Our target came from the cotton disease resistance protein RGA3: MLLSENGQERGIHIISIVGMGGIGKTTLAQIVYNDREVNAYFQKKLWACVSDPFDEIRIAKAILETLTGISLGLHELNTVLEKIHESIVGKKFLLVLDDVWTEDERKWQSLKCCLKSSASPGSKILVTTRKENVATIIGCTRLFNLGNCLKKSVGPYSVR

We started from this 84-residue minibinder: QRRRRRRRRLKQRLREAANRLKVNAKEAASDDDREKIDQMVNAMLKAIDDADDDDDDEEELESKFFKAIKQVLKFFILRPSSKQ

Here is the predicted structure of the unmutated complex.
């Protein structure tokens, strides 16, 4: 736990969108990500699809590719994380983690620690997930549960 | 007749989602933020209720809801961190 000079926990705020598959979580995240005011507010915007399979270094490389605009041939997690840190330290960023489903926070702990230690005030992580438990385990500060209210009109993942 | 029932069910689901947003968004908010969240969510609920029950386009109603949810999300996303 990182503490401020007054003992208050300092950290990045994680906002979670929770809902059934196919209800528009990804579409909503995309609409927010591409919003004009969001573009003006954040110095860096990052997107990684977490889906299948869960692989921390692959996710980290996707984030770095957003930052650099190129695919790098890095194979060591710590090297990728260091470059992410260098690219975002001192900058306000928005990171979208799309389709998080792992209930094991250890699988992304290194990336999470890197993002938290690099985050400038106002930086945000927006998570989409099907399960409220995942949002809780990842440590979200705000949770938006959409249930299944927006089926069919927003994607091929509709459940009937 | 069938279209009207589907639209009423959609509106009810959207109301439920809006009420969940209200509860979740207010739990850790300051008193000032709670009032702003109430205003935004109540505006969303009013927009849902005012939507024409004539079932011309369920996708249009859903689009209006997405725009409203986007505004609530932007409120939390575009907030500066209050502590350094």
């Amino acid at each position: 736990m990182l503490l401020s000079e007054n003992g208050q926990e300092r950290g990045i705020h994680i906002i979670s969108i929770v809902g059934m598959g196919g209800i528009g979580k990804t579409t909503l995240a995309q609409i927010v990500y591409n919003d004009r005011e969001v573009n003006a507010y954040f110095q860096k915007k990052l997107w990684a699809c977490v889906s299948d399979p869960f692989d921390e270094i692959r996710i980290a490389k996707a984030i770095l590719e957003t930052l650099t605009g190129i695919s790098l041939g890095l194979h060591e997690l710590n090297t990728v994380l260091e470059k992410i840190h260098e690219s975002i330290v001192g900058k306000k960023f928005l990171l979208v983690l799309d389709d998080v489903w792992t209930e094991d926070e250890r699988k992304w702990q290194s990336l999470k620690c890197c993002l938290k230690s690099s985050a400038s005030p106002g930086s945000k992580i927006l998570v989409t997930t099907r399960k409220e438990n995942v949002a809780t385990i990842i440590g979200c500060t705000r949770l938006f549960n959409l249930g299944n209210c927006l089926k069919k009109s927003v994607g091929p993942y509709s459940v009937r | 007749q069938r279209r009207r029932r589907r639209r009423r069910r959609l509106k009810q689901r959207l109301r439920e989602a809006a009420n969940r947003l209200k509860v979740n968004a207010k739990e850790a908010a300051s008193d000032d933020d709670r009032e702003k969240i109430d205003q935004m969510v109540n505006a969303m609920l009013k927009a849902i209720d005012d939507a024409d029950d004539d079932d011309d386009d369920e996708e249009e109603l859903e689009s209006k809801f997405f725009k409203a949810i986007k505004q609530v999300l932007k409120f939390f996303i575009l907030r500066p961190s209050s502590k350094q």

The site combined a hydrophobic patch, including the target's Ile17, Leu28 and Phe144, with an acidic rim at Asp35 and Glu37 and exposed backbone running from Arg142 into a loop. The binder met it with its first and third helices and its tail. Every structure and binding effect here came from computation, not experiment.

## Positions 24 and 25

Changing asparagine 24 to methionine and alanine 25 to tryptophan had a neutral predicted influence on binding. Methionine gave up a hydrogen bond to the backbone of the target's Leu143, while tryptophan settled against its Phe144. Added packing may have offset lost polar contact. The starting design remained the current lead.

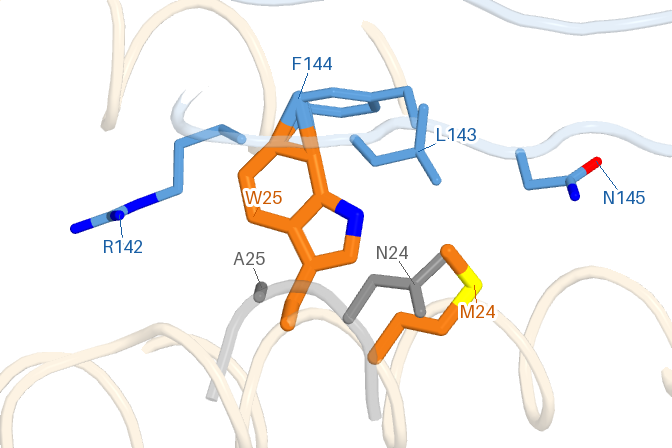
Asparagine 24 to methionine and alanine 25 to tryptophan near the target's Leu143 and Phe144, with old side chains gray, new ones orange and target residues blue. Only one of the repeated predictions is pictured each time, with dashes for its possible hydrogen bonds; the discussion ignores those that don't recur across predictions.

## Position 73

The leucine 73 to lysine variant was predicted to bind far less favorably than the current lead. Leucine had nestled among the target's Ile17, Leu28, Val32 and Phe144; with lysine, no reliable complex emerged. Burying a charge there was probably too costly.

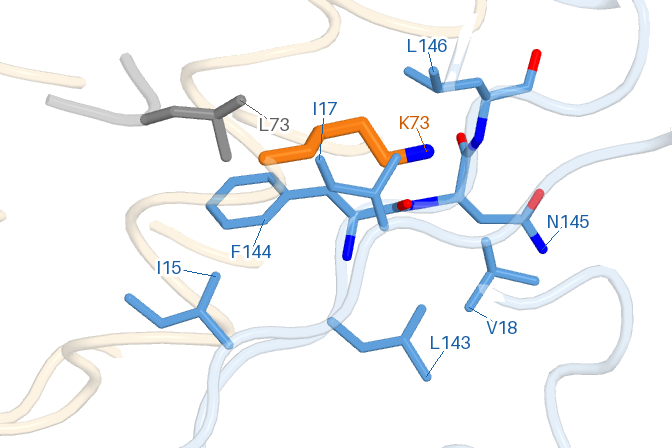
Leucine 73 to lysine, overlaid on the earlier pose, near the target's Ile17 and Phe144.

## Position 82

Once serine 82 was changed to phenylalanine, the binder was predicted to hold the target about as before. This tail position had no consistent contact, and the ring only grazed the target's His13. It was not kept.

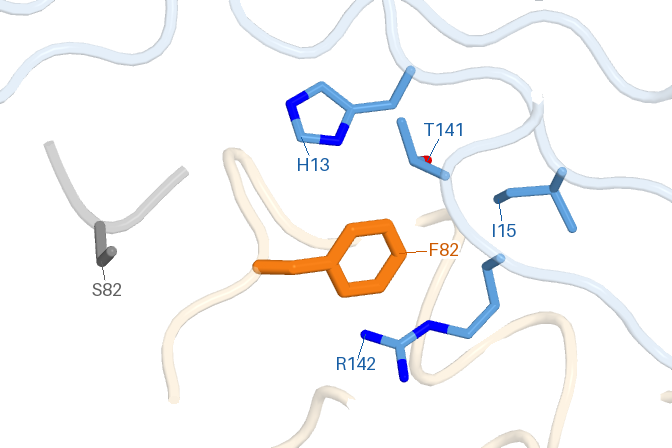
Serine 82 to phenylalanine near the target's His13, with the old binder overlaid on the new pose.

## Position 29

Under alanine 29 to tryptophan, the modelled interface became neither stronger nor weaker. Tryptophan leaned on the target's Arg142, which alanine had only brushed, but the binder's Arg20 lost a hydrogen bond to the target's Leu146 backbone. The lead stood.

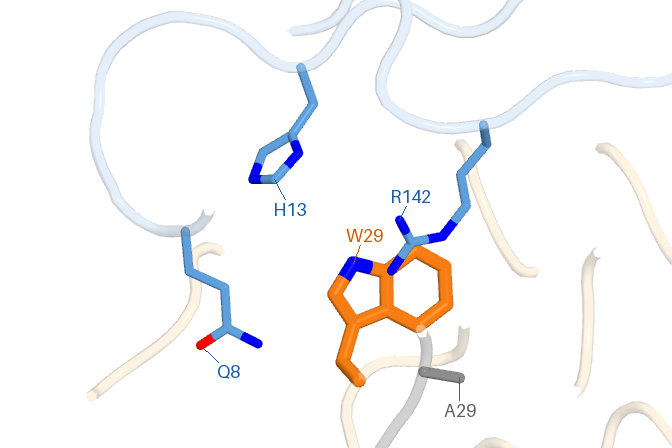
Alanine 29 to tryptophan beside the target's Arg142 and His13.

## Position 29 again

The binder with alanine 29 to aspartate roughly matched the current lead in predicted binding, and was set aside. Aspartate formed a salt bridge with the target's Arg142. Since neither bulk nor charge helped, this loop position probably lay too exposed to matter much.

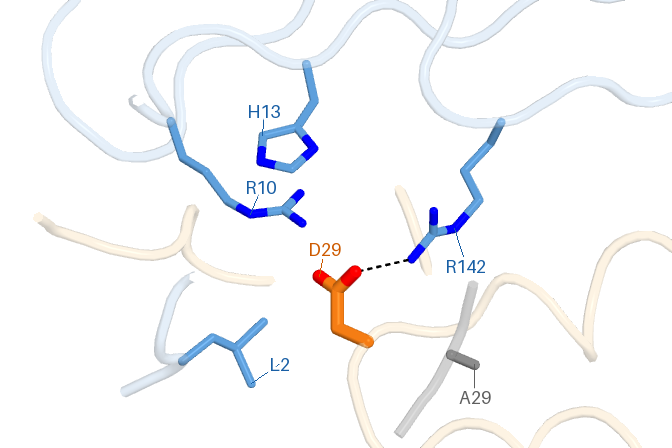
Alanine 29 to aspartate beside the target's Arg142.

## Positions 76 and 79

Substituting phenylalanine 76 to tyrosine and arginine 79 to tyrosine disfavored binding in the model. Tyr76 still lay against the target's Arg142 and Phe144, but position 79 lost its backbone hydrogen bonds to the target's Tyr41 and Lys124. The tail may have loosened, though neither substitution was tested alone.

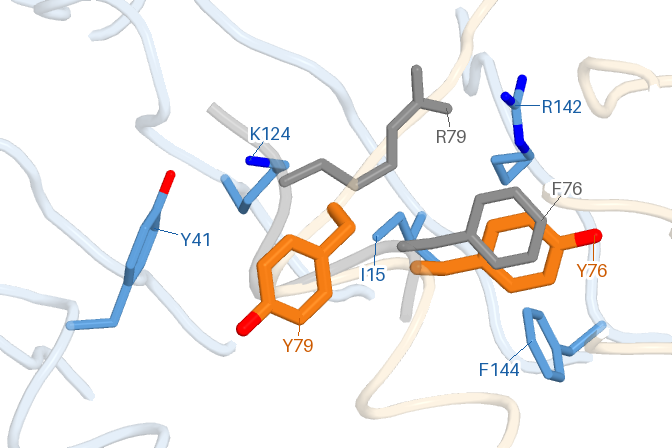
Phenylalanine 76 to tyrosine and arginine 79 to tyrosine among the target's Tyr41, Lys124, Arg142 and Phe144.

## Back to position 73

In complex with the target, the leucine 73 to proline variant was predicted to bind less favorably than the current lead. Of leucine's partners on the target, proline kept only Phe144. It presumably underfilled the hydrophobic patch and may have strained the helix.

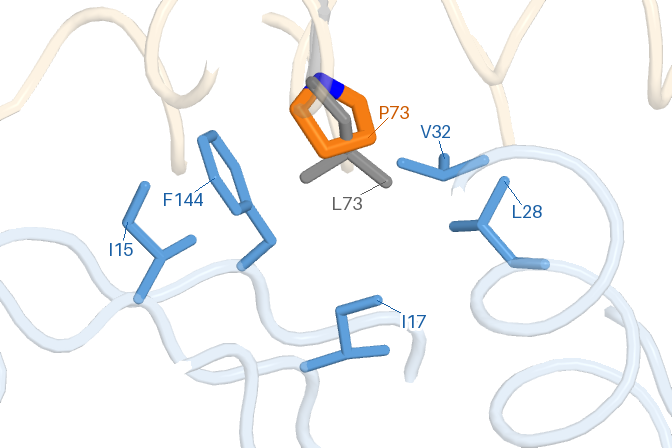
Leucine 73 to proline facing the target's Ile17, Leu28, Val32 and Phe144.

## Positions 24 and 84

With asparagine 24 to lysine and glutamine 84 to leucine in place, predicted binding stayed about the same. Lysine lost the hydrogen bond to the target's Leu143, while leucine found its His13, perhaps an even trade. Neither was retained.

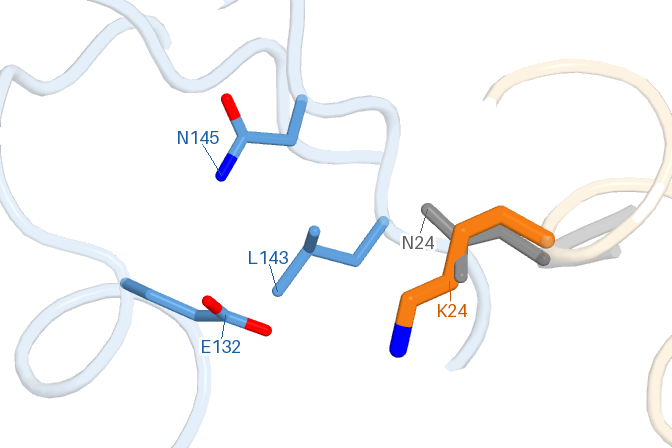
Asparagine 24 to lysine near the target's Glu132, Leu143 and Asn145.

## Positions 20 and 73

Under arginine 20 to glutamine and leucine 73 to glutamate, the computed interface became far weaker. Arginine had hydrogen-bonded to the target's backbone at Asn145 and Leu146, and the variant found no dependable placement. Given the lysine result, charge at 73 was the likelier culprit, although glutamine may have contributed.

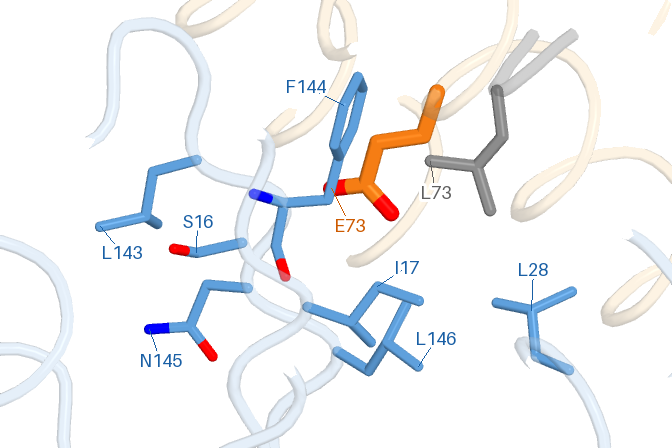
Leucine 73 to glutamate, overlaid on the earlier pose, near the target's Ile17, Leu28 and Phe144.

## Positions 78 and 79

The binder with leucine 78 to lysine and arginine 79 to tryptophan was predicted to fall far short of the current lead. Leucine had rested on the target's Glu37, Val38 and Tyr41, next to Arg79's backbone hydrogen bonds. No trustworthy complex remained, so either substitution could have dislodged the tail.

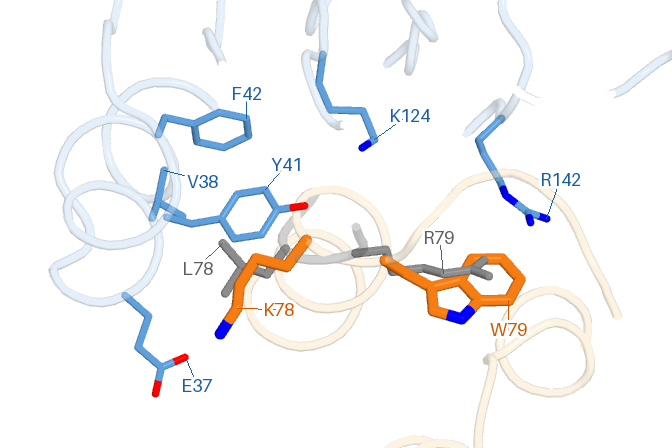
Leucine 78 to lysine and arginine 79 to tryptophan near the target's Glu37, Val38, Tyr41 and Lys124.

## Position 28

Changing alanine 28 to glutamine favored binding in the model, and this variant became the current lead. Alanine had scarcely reached the target's Arg142. Gln28 lay against it, bonded to it through backbone, and hydrogen-bonded to the backbone of neighboring Leu143.

The binder's Asn24 switched from the target's Leu143 to Asn145, while Arg20 lost its hydrogen bonds. A longer polar side chain apparently suited this exposed strand.

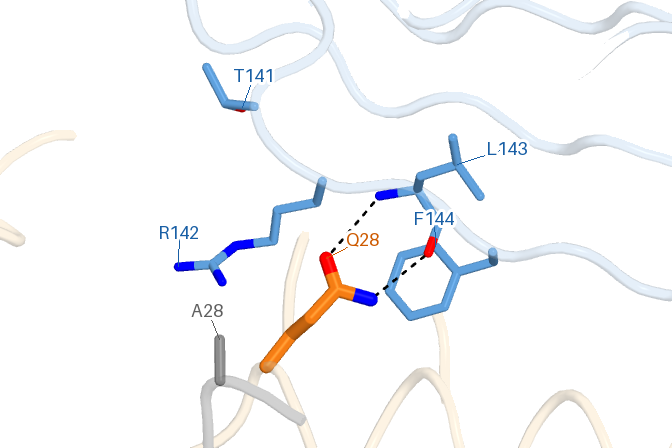
Alanine 28 to glutamine beside the target's Arg142 and Leu143, with the old binder overlaid on the new pose.

## Positions 24 and 76

The variant carrying asparagine 24 to aspartate and phenylalanine 76 to tyrosine was predicted to bind less favorably than the current lead. Aspartate still bonded to the target's Asn145 backbone but no longer packed against Phe144. Tyrosine kept phenylalanine's partners, yet both variants containing it had fared worse, so its hydroxyl was a suspect, though unproven.

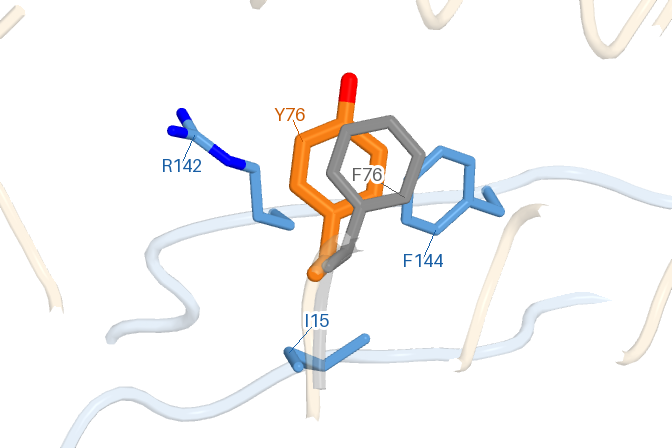
Phenylalanine 76 to tyrosine near the target's Ile15, Arg142 and Phe144.

## Positions 20 and 78

After arginine 20 to methionine and leucine 78 to asparagine, the binder was expected to hold the target more loosely. Methionine preserved arginine's packing. Asparagine gained a hydrogen bond to the target's Glu37 backbone, but set a polar group against Val38 and Tyr41, plausibly a poor exchange for leucine.

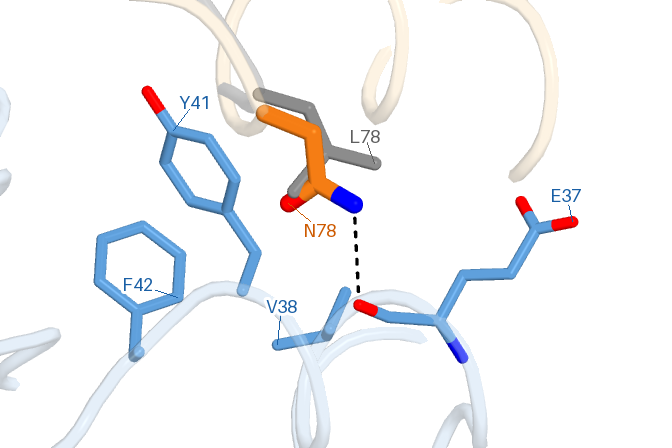
Leucine 78 to asparagine among the target's Glu37, Val38 and Tyr41.

## Positions 66 and 77

Under phenylalanine 66 to leucine and isoleucine 77 to leucine, the predicted interface became stronger, and both entered the current lead. On the target, position 66 exchanged Ile31 for Leu150, while position 77 exchanged Phe42 for packing against Lys124, keeping its backbone hydrogen bond there.

The binder's Arg13 also gained a hydrogen bond to the target's Cys149 backbone. Reshaped hydrophobic side chains may have seated the helices better, but the credit belonged to the pair.

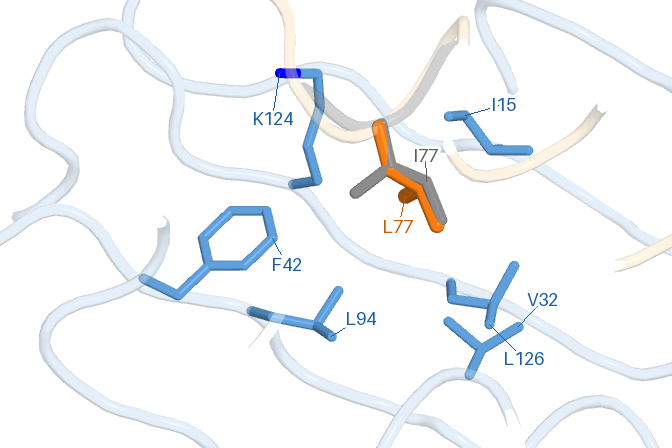
Isoleucine 77 to leucine near the target's Ile15, Phe42 and Lys124.

## Positions 14 and 76

The binder with leucine 14 to phenylalanine and phenylalanine 76 to methionine greatly underperformed the current lead in the model. Phe14 pressed on the target's Cys149 and Leu150, and the binder's Arg13 and Leu66 lost contacts with those residues. Met76 kept its neighbors and added a backbone hydrogen bond. Crowding at 14 or losing the ring at 76 could have been responsible.

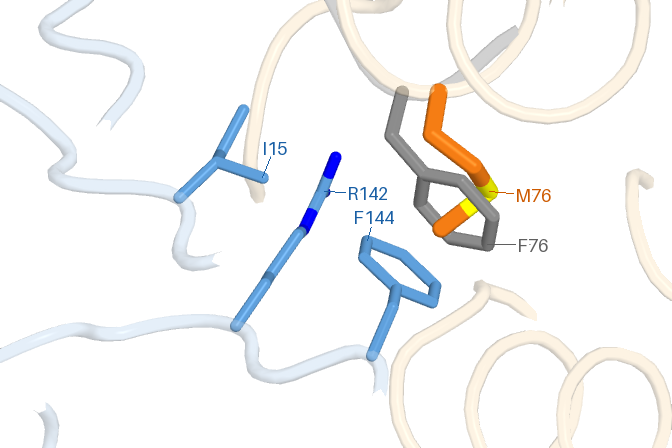
Phenylalanine 76 to methionine near the target's Arg142 and Phe144.

## Positions 70 and 74

Changing lysine 70 to arginine and lysine 74 to valine had little predicted influence on binding. Arginine preserved the salt bridge to the target's Asp35. Valine surrendered bridges to Asp35 and Glu37 but touched Val38, suggesting that packing could replace some exposed charge pairing. Neither was carried forward.

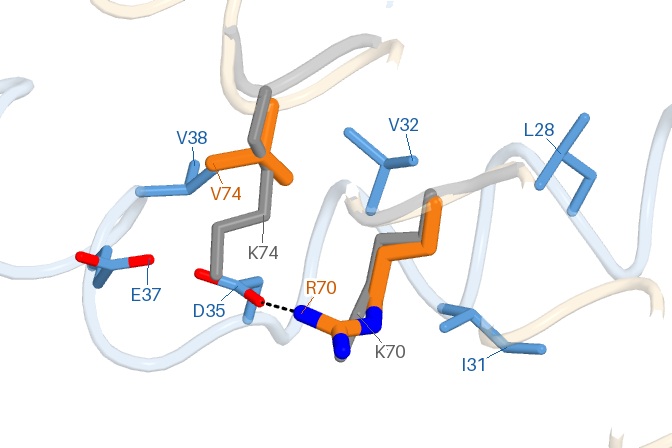
Lysine 70 to arginine and lysine 74 to valine near the target's Asp35, Glu37 and Val38.

## What the target wanted

The best design carried alanine 28 to glutamine, phenylalanine 66 to leucine and isoleucine 77 to leucine. It had a confidently modelled interface and was predicted to bind far better than the start: QRRRRRRRRLKQRLREAANRLKVNAKEQASDDDREKIDQMVNAMLKAIDDADDDDDDEEELESKFLKAIKQVLKFFLLRPSSKQ

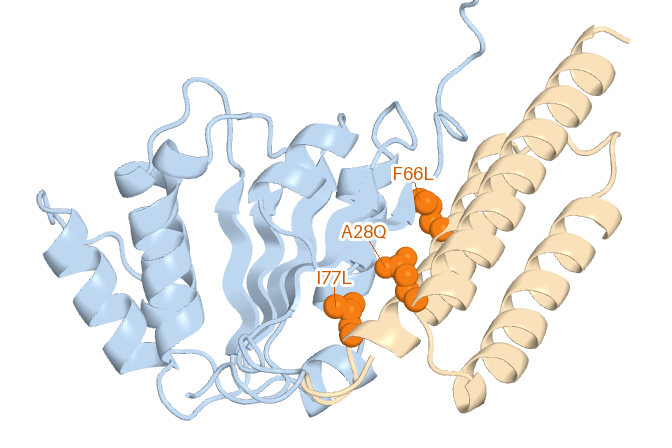
The final complex, with the target pale blue, the binder pale orange and substituted side chains as orange spheres.

The predictions favored a hydrophobic third helix and tail on the binder: leucine at 73 in the central patch, leucines together at 66 and 77, and, less certainly, Phe76 and Leu78. Around that core they favored polar contacts with the target's backbone, from Gln28 in particular, alongside Arg13, Asn24 and the backbone of Arg79. Either lysine or arginine at 70 paired with the target's Asp35.

They disfavored charge or proline at 73 and, from paired substitutions only, polar residues at 78, replacement of Phe76, and aromatics at 14 or 79. Extra bulk at the binder's peripheral positions 29 and 82 brought no predicted gain.